The starting design was a 113-residue nanobody modelled against a bacterial ArsR family transcriptional regulator.

Target: MLQEDSRTIAETIGARVGLSAAAVQRRIKRLRANGVIAREVAVLDPEAVGVGMTFIVAVEMEHGQRDVLDAFRKQALADAAVQQCYHVTGRTDFVLVVNCRDLSEFDAFTNRMFFDNCEVRHFTTSVVLDRIKAGLTIPLDGG

Starting nanobody: EVQLVESGGGVVQPGGSLRLSCVASRIDFSIDMMAWYRQTPGNQRDWLATIVLDSITDYADSVKGRFTVSRDNAKNTVYLQMNSLRPEDTALYYCRDYNDIYWGQGTLVTVSS

Structure prediction before any mutation:
Amino acid sequence: MLQEDSRTIAETIGARVGLSAAAVQRRIKRLRANGVIAREVAVLDPEAVGVGMTFIVAVEMEHGQRDVLDAFRKQALADAAVQQCYHVTGRTDFVLVVNCRDLSEFDAFTNRMFFDNCEVRHFTTSVVLDRIKAGLTIPLDGG
Amino acid sequence: EVQLVESGGGVVQPGGSLRLSCVASRIDFSIDMMAWYRQTPGNQRDWLATIVLDSITDYADSVKGRFTVSRDNAKNTVYLQMNSLRPEDTALYYCRDYNDIYWGQGTLVTVSS
Repeated sequence: MLQEDSRTIAETIGARVGLSAAAVQRRIKRLRANGVIAREVAVLDPEAVGVGMTFIVAVEMEHGQRDVLDAFRKQALADAAVQQCYHVTGRTDFVLVVNCRDLSEFDAFTNRMFFDNCEVRHFTTSVVLDRIKAGLTIPLDGG
Repeated sequence: EVQLVESGGGVVQPGGSLRLSCVASRIDFSIDMMAWYRQTPGNQRDWLATIVLDSITDYADSVKGRFTVSRDNAKNTVYLQMNSLRPEDTALYYCRDYNDIYWGQGTLVTVSS
């Protein structure tokens, strides 16, 4: 399955740049080997997989000590609802992008991450009304 | 500092109705996402319903079809309309806005003959 997806992507790129799938795959192997490609992931349509809601959550921790921040990092990394977690400057310590099927799932998420966690001082929630641009693309020079 | 004030509780017979209100203490505070909970003595708070803006809602199975959450934007108030009340609905009812970790004092609903 993953191998078939890689070959399909290589064929698509090859058609765009005038290379065979084999030539594209050799170039992709070099990019993996030299670390230019750090990870390869599928980007899923949230609605197609039953994830109907996205939330942006800003979190202020009660204490800024390393142990407290590391515990929150670990908790965020382990929670499947957390798509992204950023440690940020300013009064807010973390910004999370959270995906849930519905409001019930988000409510349960806030309880386990924030209300049951005495190290969280404050959080704010923004419900995403429209995913206007939500890619992970990094701009490459040459354009 | 934002405080949420619950009101509208009282004593009602089984099968009766009540409407609870939740008002934020600061008028300039946007309450885009609000939830209702209830708690019986010795137990944790149970989630009942959430409303986003004025129309996106979700309910716990135990109250679906009997309770309705709604919002009046002009009053910055969220309501919980409770119909067909049962003795097991007796509880202290709370709201929260998903923008803070604090709970209000709640409003008591007693359903008894």

Every structure and binding effect described here came from computer prediction, not experiment. Numbering runs sequentially along each chain, without an antibody scheme.

The nanobody lay across a target helix and the neighbouring strands. CDR1 Met33 touched target Phe55 and Phe106, CDR2 gathered around target Leu103, and CDR3 reached from target Asp107 to the strand carrying Thr125. Framework Tyr37 and Trp47 also met the helix.

## Mutant 1

The changes were p.Thr50Ser/p.Leu53Gly/p.Tyr98Ile/p.Asp100Glu. Thr50 and Leu53 had rested on target Leu103 and Leu129 respectively, while Asp100 was peripheral. Tyr98 had packed against target Phe106, Asp107 and Thr110, hydrogen-bonding to Asp107 and, through its backbone, Thr125.

The result was a large predicted loss, with no reliable pose. Trimming three contacting side chains together probably removed too much packing.

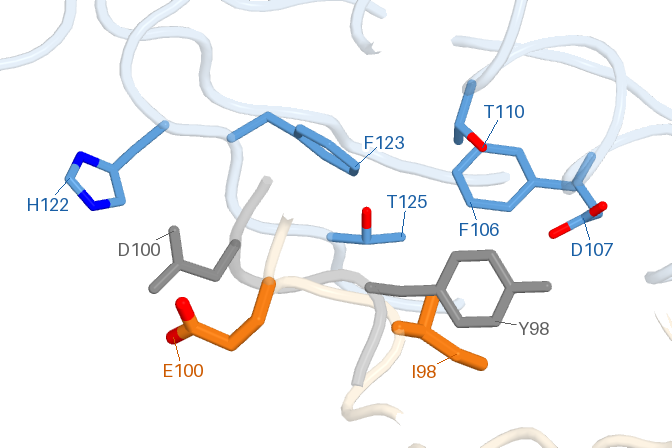
Nanobody p.Tyr98Ile/p.Asp100Glu near target Phe106, Asp107 and Phe123, with old side chains gray, new ones orange and target residues blue. Dashes in these pictures mark polar contacts in a single prediction; only those that persist from model to model count as bonds in the text.

## Mutant 2

In p.Leu53Trp/p.Ile56Leu/p.Thr57Leu/p.Asp58Leu, every change fell in CDR2. Leu53 had contacted target Leu129, while Ile56 and Thr57 grazed Leu103. Asp58 had packed on target Leu103 and hydrogen-bonded to the Ser104 backbone, despite the nearby negative charge of Asp102.

Affinity was expected to fall sharply, and the complex could not be modelled confidently. Leucine's side chain cannot replace Asp58's hydrogen bond, which may have contributed.

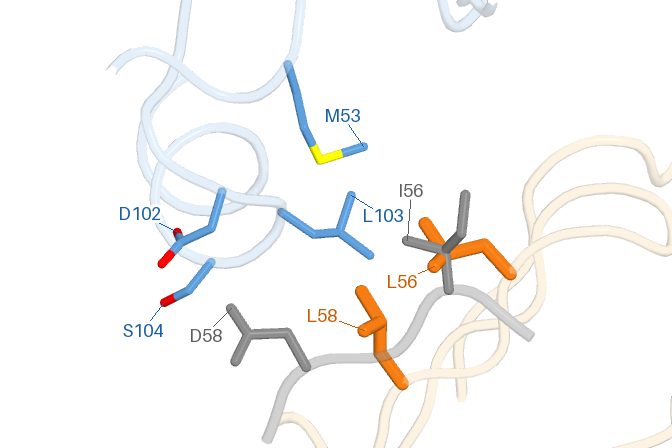
Nanobody p.Asp58Leu/p.Ile56Leu beside target Met53, Leu103 and Ser104.

## Mutant 3

Next came p.Val52Ile/p.Asp58Arg/p.Tyr98Arg/p.Asp100Phe. Val52 had touched target Leu103 and Val127, Asp58 and Tyr98 held the target helix, and Asp100 brushed the strand.

The modelled interaction became much weaker, and placement was uncertain. Arginine might seem suited to target Asp102 and Asp107, but any attraction apparently failed to offset the disruption.

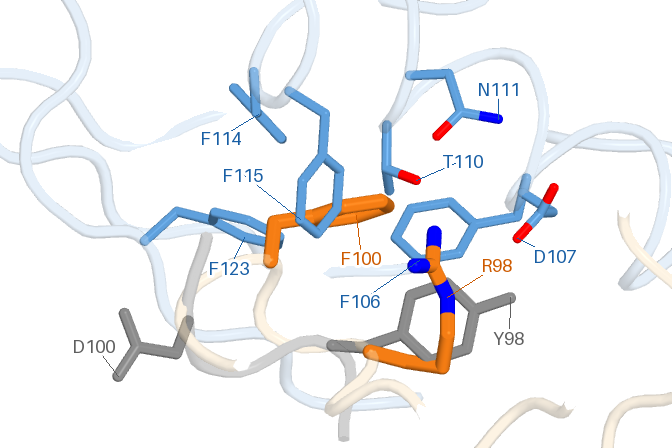
Nanobody p.Tyr98Arg/p.Asp100Phe, laid onto the earlier pose, near target Phe106, Asp107 and Phe115.

## Mutant 4

This mutant carried p.Ser30Arg/p.Ile31Leu/p.Met33Phe/p.Asp100Gly. Of these residues, only Met33 had made firm contact, with target Phe55 and Phe106.

A large loss was predicted. Phe33 additionally reached target Leu103, Thr125 and Val127, but Tyr98 stopped packing on target Asp107, and Ile101 left target Val120. Better CDR1 coverage may have come at CDR3's expense.

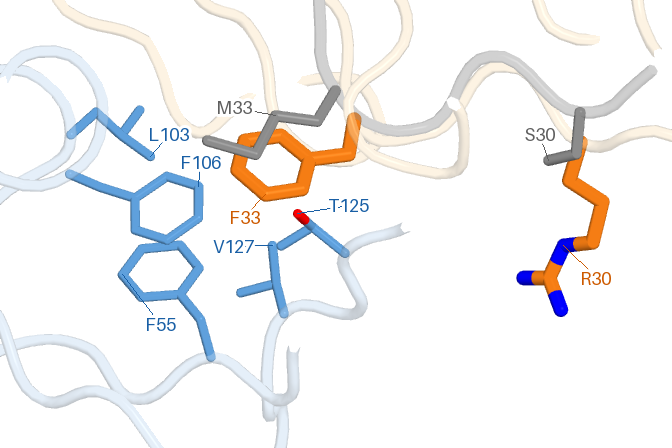
Nanobody p.Met33Phe/p.Ser30Arg with target Phe55, Phe106 and Val127.

## Mutant 5

The pair p.Met33Phe/p.Ile56Leu replaced the methionine on target Phe55 and Phe106 and an isoleucine skimming target Met53 and Leu103.

Together they were expected to reduce affinity. Phe33 again spread across the hydrophobic patch, Leu56 stayed marginal, and Tyr37 lost its packing on target Asp107. These contacts did not clearly explain the decline.

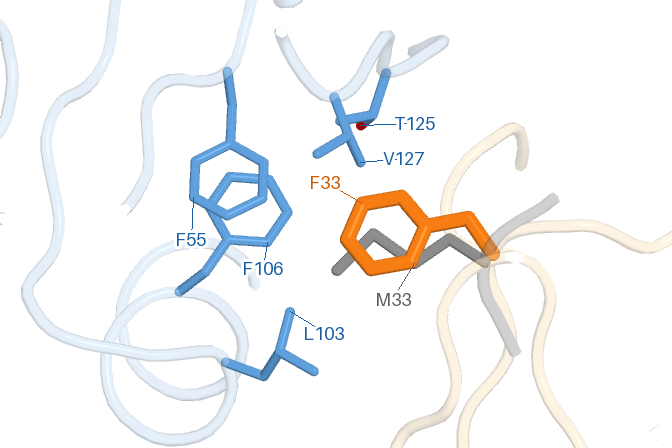
Nanobody p.Met33Phe among target Phe55, Leu103 and Phe106.

## Mutant 6

With p.Tyr98Ile/p.Tyr102Asn, two CDR3 rings were removed. Tyr98 had bridged the target's helix and strand, whereas Tyr102 only brushed target Arg121.

Predicted affinity dropped steeply, leaving no dependable pose. Tyr98 was the likelier cause, since isoleucine lacks its flat ring and hydroxyl.

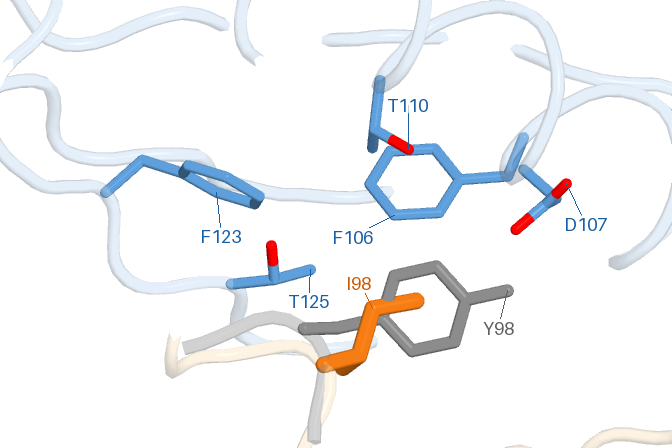
Nanobody p.Tyr98Ile near target Phe106, Asp107 and Thr125.

## Mutant 7

Here the changes were p.Val52Ile/p.Ile56Val/p.Asp100Asn/p.Ile101Thr. Val52 had met target Leu103 and Val127, and Ile101 target Phe115, Val120, Arg121 and Phe123. The other two were marginal.

The modelled interaction weakened. Asn99, Asn100 and Thr101 gained hydrogen bonds along the target strand, but Thr101 gave up target Val120, and Asp58 lost its bond to target Ser104. The new bonds apparently could not compensate.

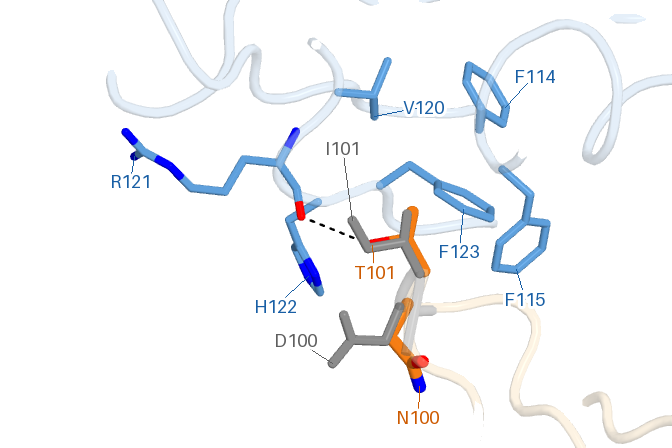
Nanobody p.Ile101Thr/p.Asp100Asn along target Phe115, Arg121 and Phe123.

## Mutant 8

In p.Met34Val/p.Arg96Trp, Met34 had no steady contact. Arg96 had formed a salt bridge with target Asp107, hydrogen-bonded to Thr110 and Asn111, and touched Phe115.

This was a predicted gain, and it became the running best. Trp96 packed against target Phe115 and Phe123, and framework Gln44 gained a hydrogen bond to target Asp116, although Tyr98 lost its bond to target Asp107. Burying an indole against two phenylalanines plausibly outweighed the lost polar contacts, though Val34 may have helped indirectly.

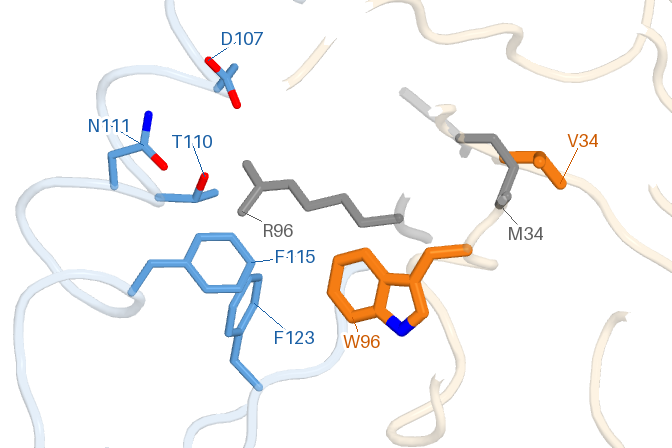
Nanobody p.Arg96Trp/p.Met34Val near target Asp107, Phe115 and Phe123.

## Mutant 9

Built on mutant 8, p.Ile31Ser/p.Trp96Arg/p.Asp100Gly altered a noncontacting isoleucine, the tryptophan on target Phe115 and Phe123, and a peripheral aspartate.

The model indicated weaker binding. Arg96 kept only target Phe115, without recovering its salt bridge, and Gln44's bond disappeared. Gly100 gained a backbone bond to target Phe123, but the result fitted a preference for aromatic packing at position 96.

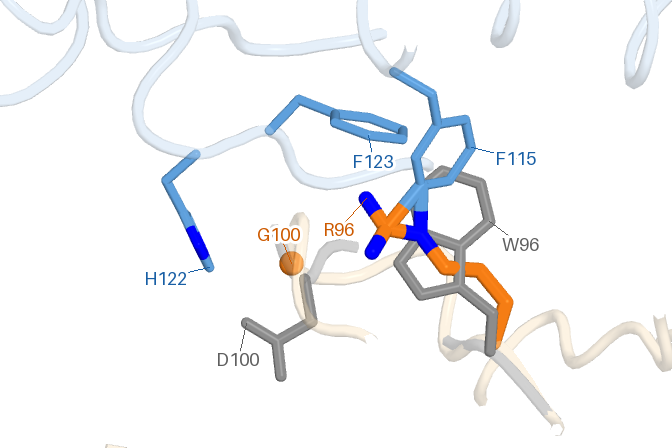
Nanobody p.Trp96Arg/p.Asp100Gly near target Phe115 and Phe123, with the old binder laid onto the new pose.

## Mutant 10

The changes p.Leu53Pro/p.Ile101Val affected residues lying against target Leu129 and His122, respectively.

A predicted loss followed. Val101 still touched His122, but Pro53 made no steady contact. Losing Leu129, perhaps with proline distorting CDR2, was the likely cost.

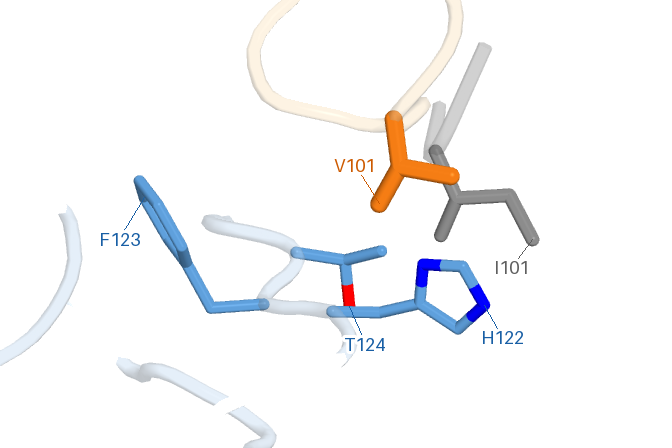
Nanobody p.Ile101Val beside target His122, Phe123 and Thr124.

## Mutant 11

This one combined p.Thr50Ala/p.Leu53Lys/p.Asp58Asn/p.Asp100Asn. Thr50 and Asp58 had shared target Leu103, with Asp58 also bonding to Ser104. Leu53 touched target Leu129, and Asp100 grazed the strand.

The combination was expected to reduce affinity greatly. All three CDR2 replacements kept their packing partners, but Asn58 lacked the Ser104 bond, Trp96 left target Phe123, and Gln44 lost target Asp116. Removing the charge beside target Asp102 seemingly could not repay that.

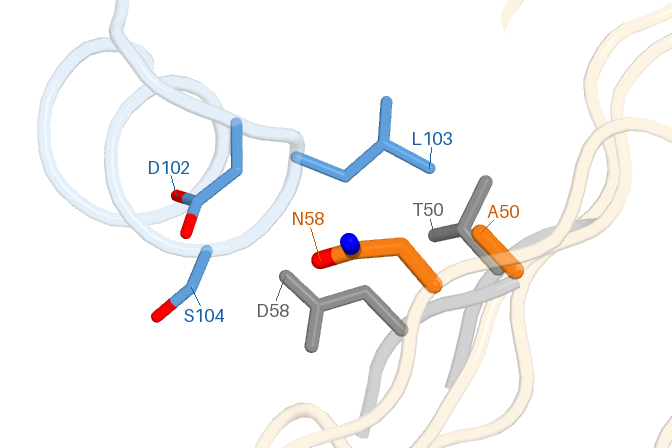
Nanobody p.Asp58Asn/p.Thr50Ala around target Asp102, Leu103 and Ser104.

## Mutant 12

Before p.Tyr98Pro/p.Asp100Ala, Tyr98 had packed on target Phe106 and Thr125 and shared a backbone hydrogen bond with Thr125. Asp100 hardly reached the target.

The predicted loss was severe, and no trustworthy pose emerged. Proline has neither an aromatic ring nor a backbone NH, so it probably undermined both packing and strand pairing.

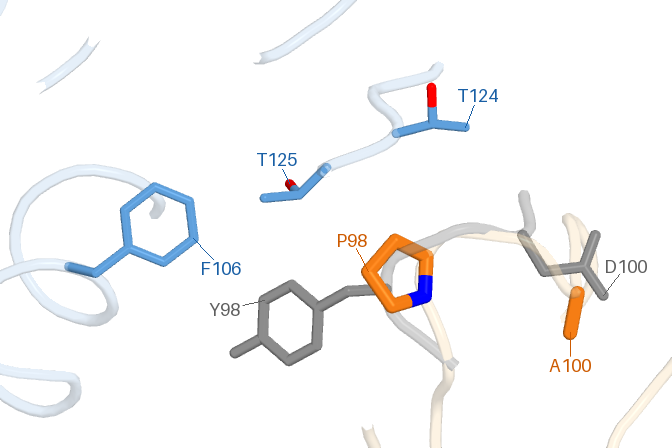
Nanobody p.Tyr98Pro/p.Asp100Ala, laid onto the earlier pose, near target Phe106 and Thr125.

## Mutant 13

In p.Asp58Tyr/p.Tyr98Asn/p.Asn99Ser, the old residues had bonded to target Ser104, bridged Phe106 and Thr125, and skimmed Thr124 to Ser126, respectively.

The modelled interaction got far weaker, without a convincing pose. Two apparent anchors changed together, so their effects could not be separated.

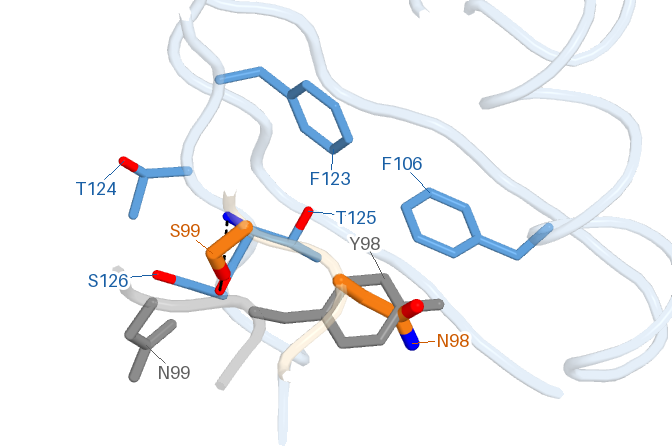
Nanobody p.Tyr98Asn/p.Asn99Ser by target Phe106, Thr125 and Ser126.

## Mutant 14

Still on mutant 8, the changes were p.Met33Phe/p.Ile56Leu/p.Tyr59Phe/p.Asp100Ser. Met33 had contacted target Phe55, Phe106 and Val127. Ile56 and Asp100 were marginal, and Tyr59 made no steady contact.

The set was expected to enhance affinity and became the running best. Phe33 added target Leu103 and Thr125, while Leu56 settled on target Met53, probably extending the hydrophobic seal. That same pair had brought a predicted loss in mutant 5, so the Val34/Trp96 background or the two accompanying changes presumably mattered.

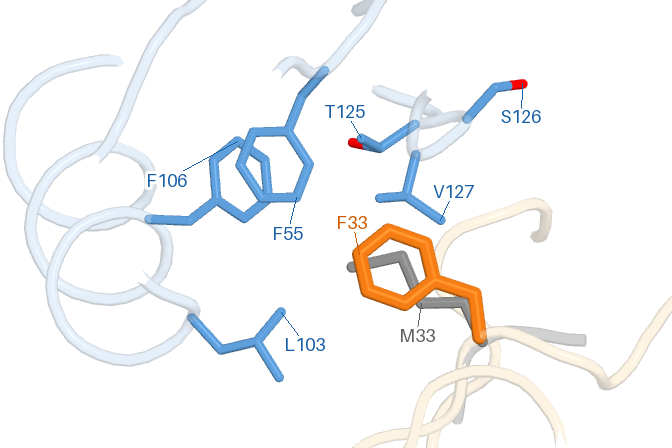
Nanobody p.Met33Phe against target Phe55, Phe106 and Val127.

## Mutant 15

From mutant 14 came p.Leu56Ile/p.Asp58Glu/p.Ser100Gly. Leu56 had packed on target Met53, Asp58 had bonded to the Ser104 backbone, and Ser100 grazed Phe123 and Thr124.

Computed affinity fell markedly. Ile56 lost steady contact, Glu58 bonded to the target's Leu103 backbone instead and pressed against Asp102, and Gln44's bond vanished. Side-chain shape and length probably mattered even in these conservative swaps.

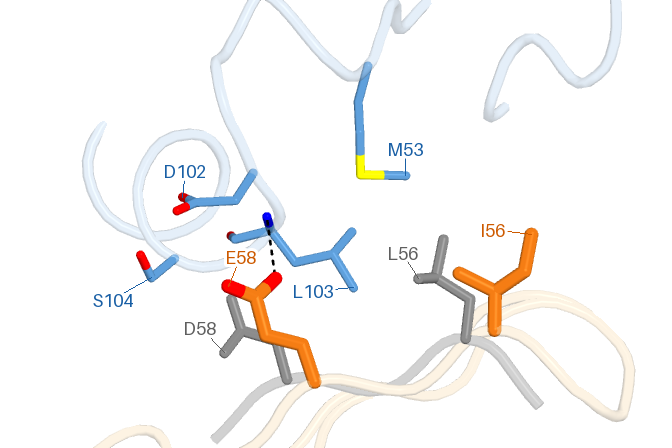
Nanobody p.Asp58Glu/p.Leu56Ile near target Met53, Asp102 and Leu103.

## Mutant 16

Also from mutant 14 came p.Phe29Ser/p.Leu53Val/p.Asp54Thr. Leu53 by then only brushed target Leu129, and the other two had no steady contact.

The modelled interaction grew stronger, making this the running best. Val53 packed on target Leu129, Thr54 grazed it, and Leu56 added target Leu103. CDR2 probably seated more snugly, though no single change could be credited.

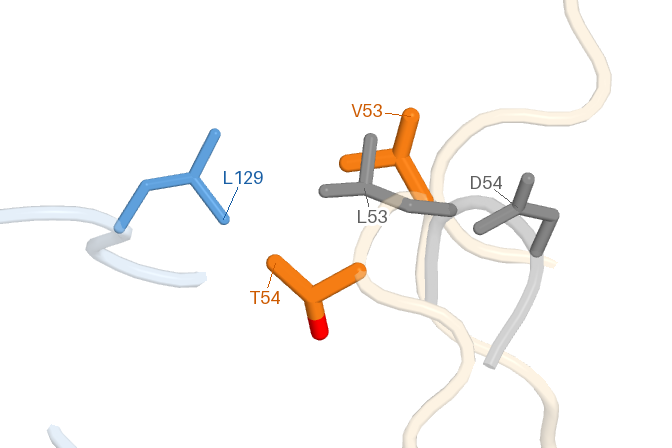
Nanobody p.Leu53Val/p.Asp54Thr next to target Leu129.

## What the predictions favor

Mutant 16, incorporating mutants 8 and 14, was the overall best, with a confident modelled interface and a large predicted gain over the start.

Final nanobody: EVQLVESGGGVVQPGGSLRLSCVASRIDSSIDFVAWYRQTPGNQRDWLATIVVTSLTDFADSVKGRFTVSRDNAKNTVYLQMNSLRPEDTALYYCWDYNSIYWGQGTLVTVSS

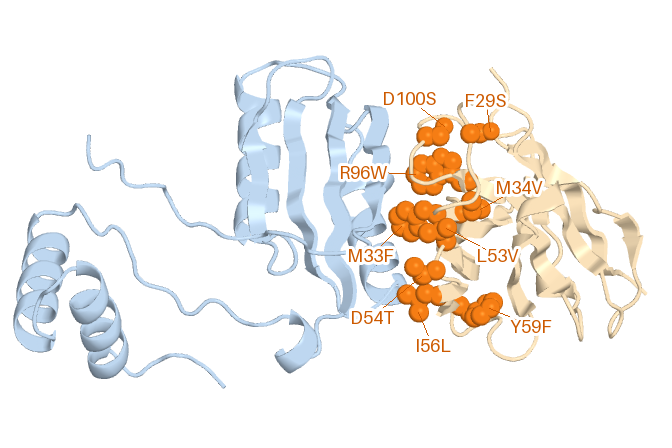
The final complex, with the target pale blue, the nanobody pale orange and side chains differing from the start as orange spheres.

The predictions favored a largely hydrophobic interface. Nanobody Trp96 suited target Phe115 and Phe123, Tyr98 linked target Phe106 and Thr125, and Phe33, in the later background, covered target Phe55 and Val127. Compact Thr50 and Val52 fitted target Leu103, with Val53 on target Leu129 and Leu56 on target Met53. Polar support came from Asp58 bonding to target Ser104 and Gln44 to target Asp116.

The predictions argued chiefly against replacing nanobody Tyr98 or Asp58: every such mutant showed a large modelled loss, although each carried other changes. They also disfavored proline at position 53, restoring Arg96, and trading packing for extra hydrogen bonds along the target strand.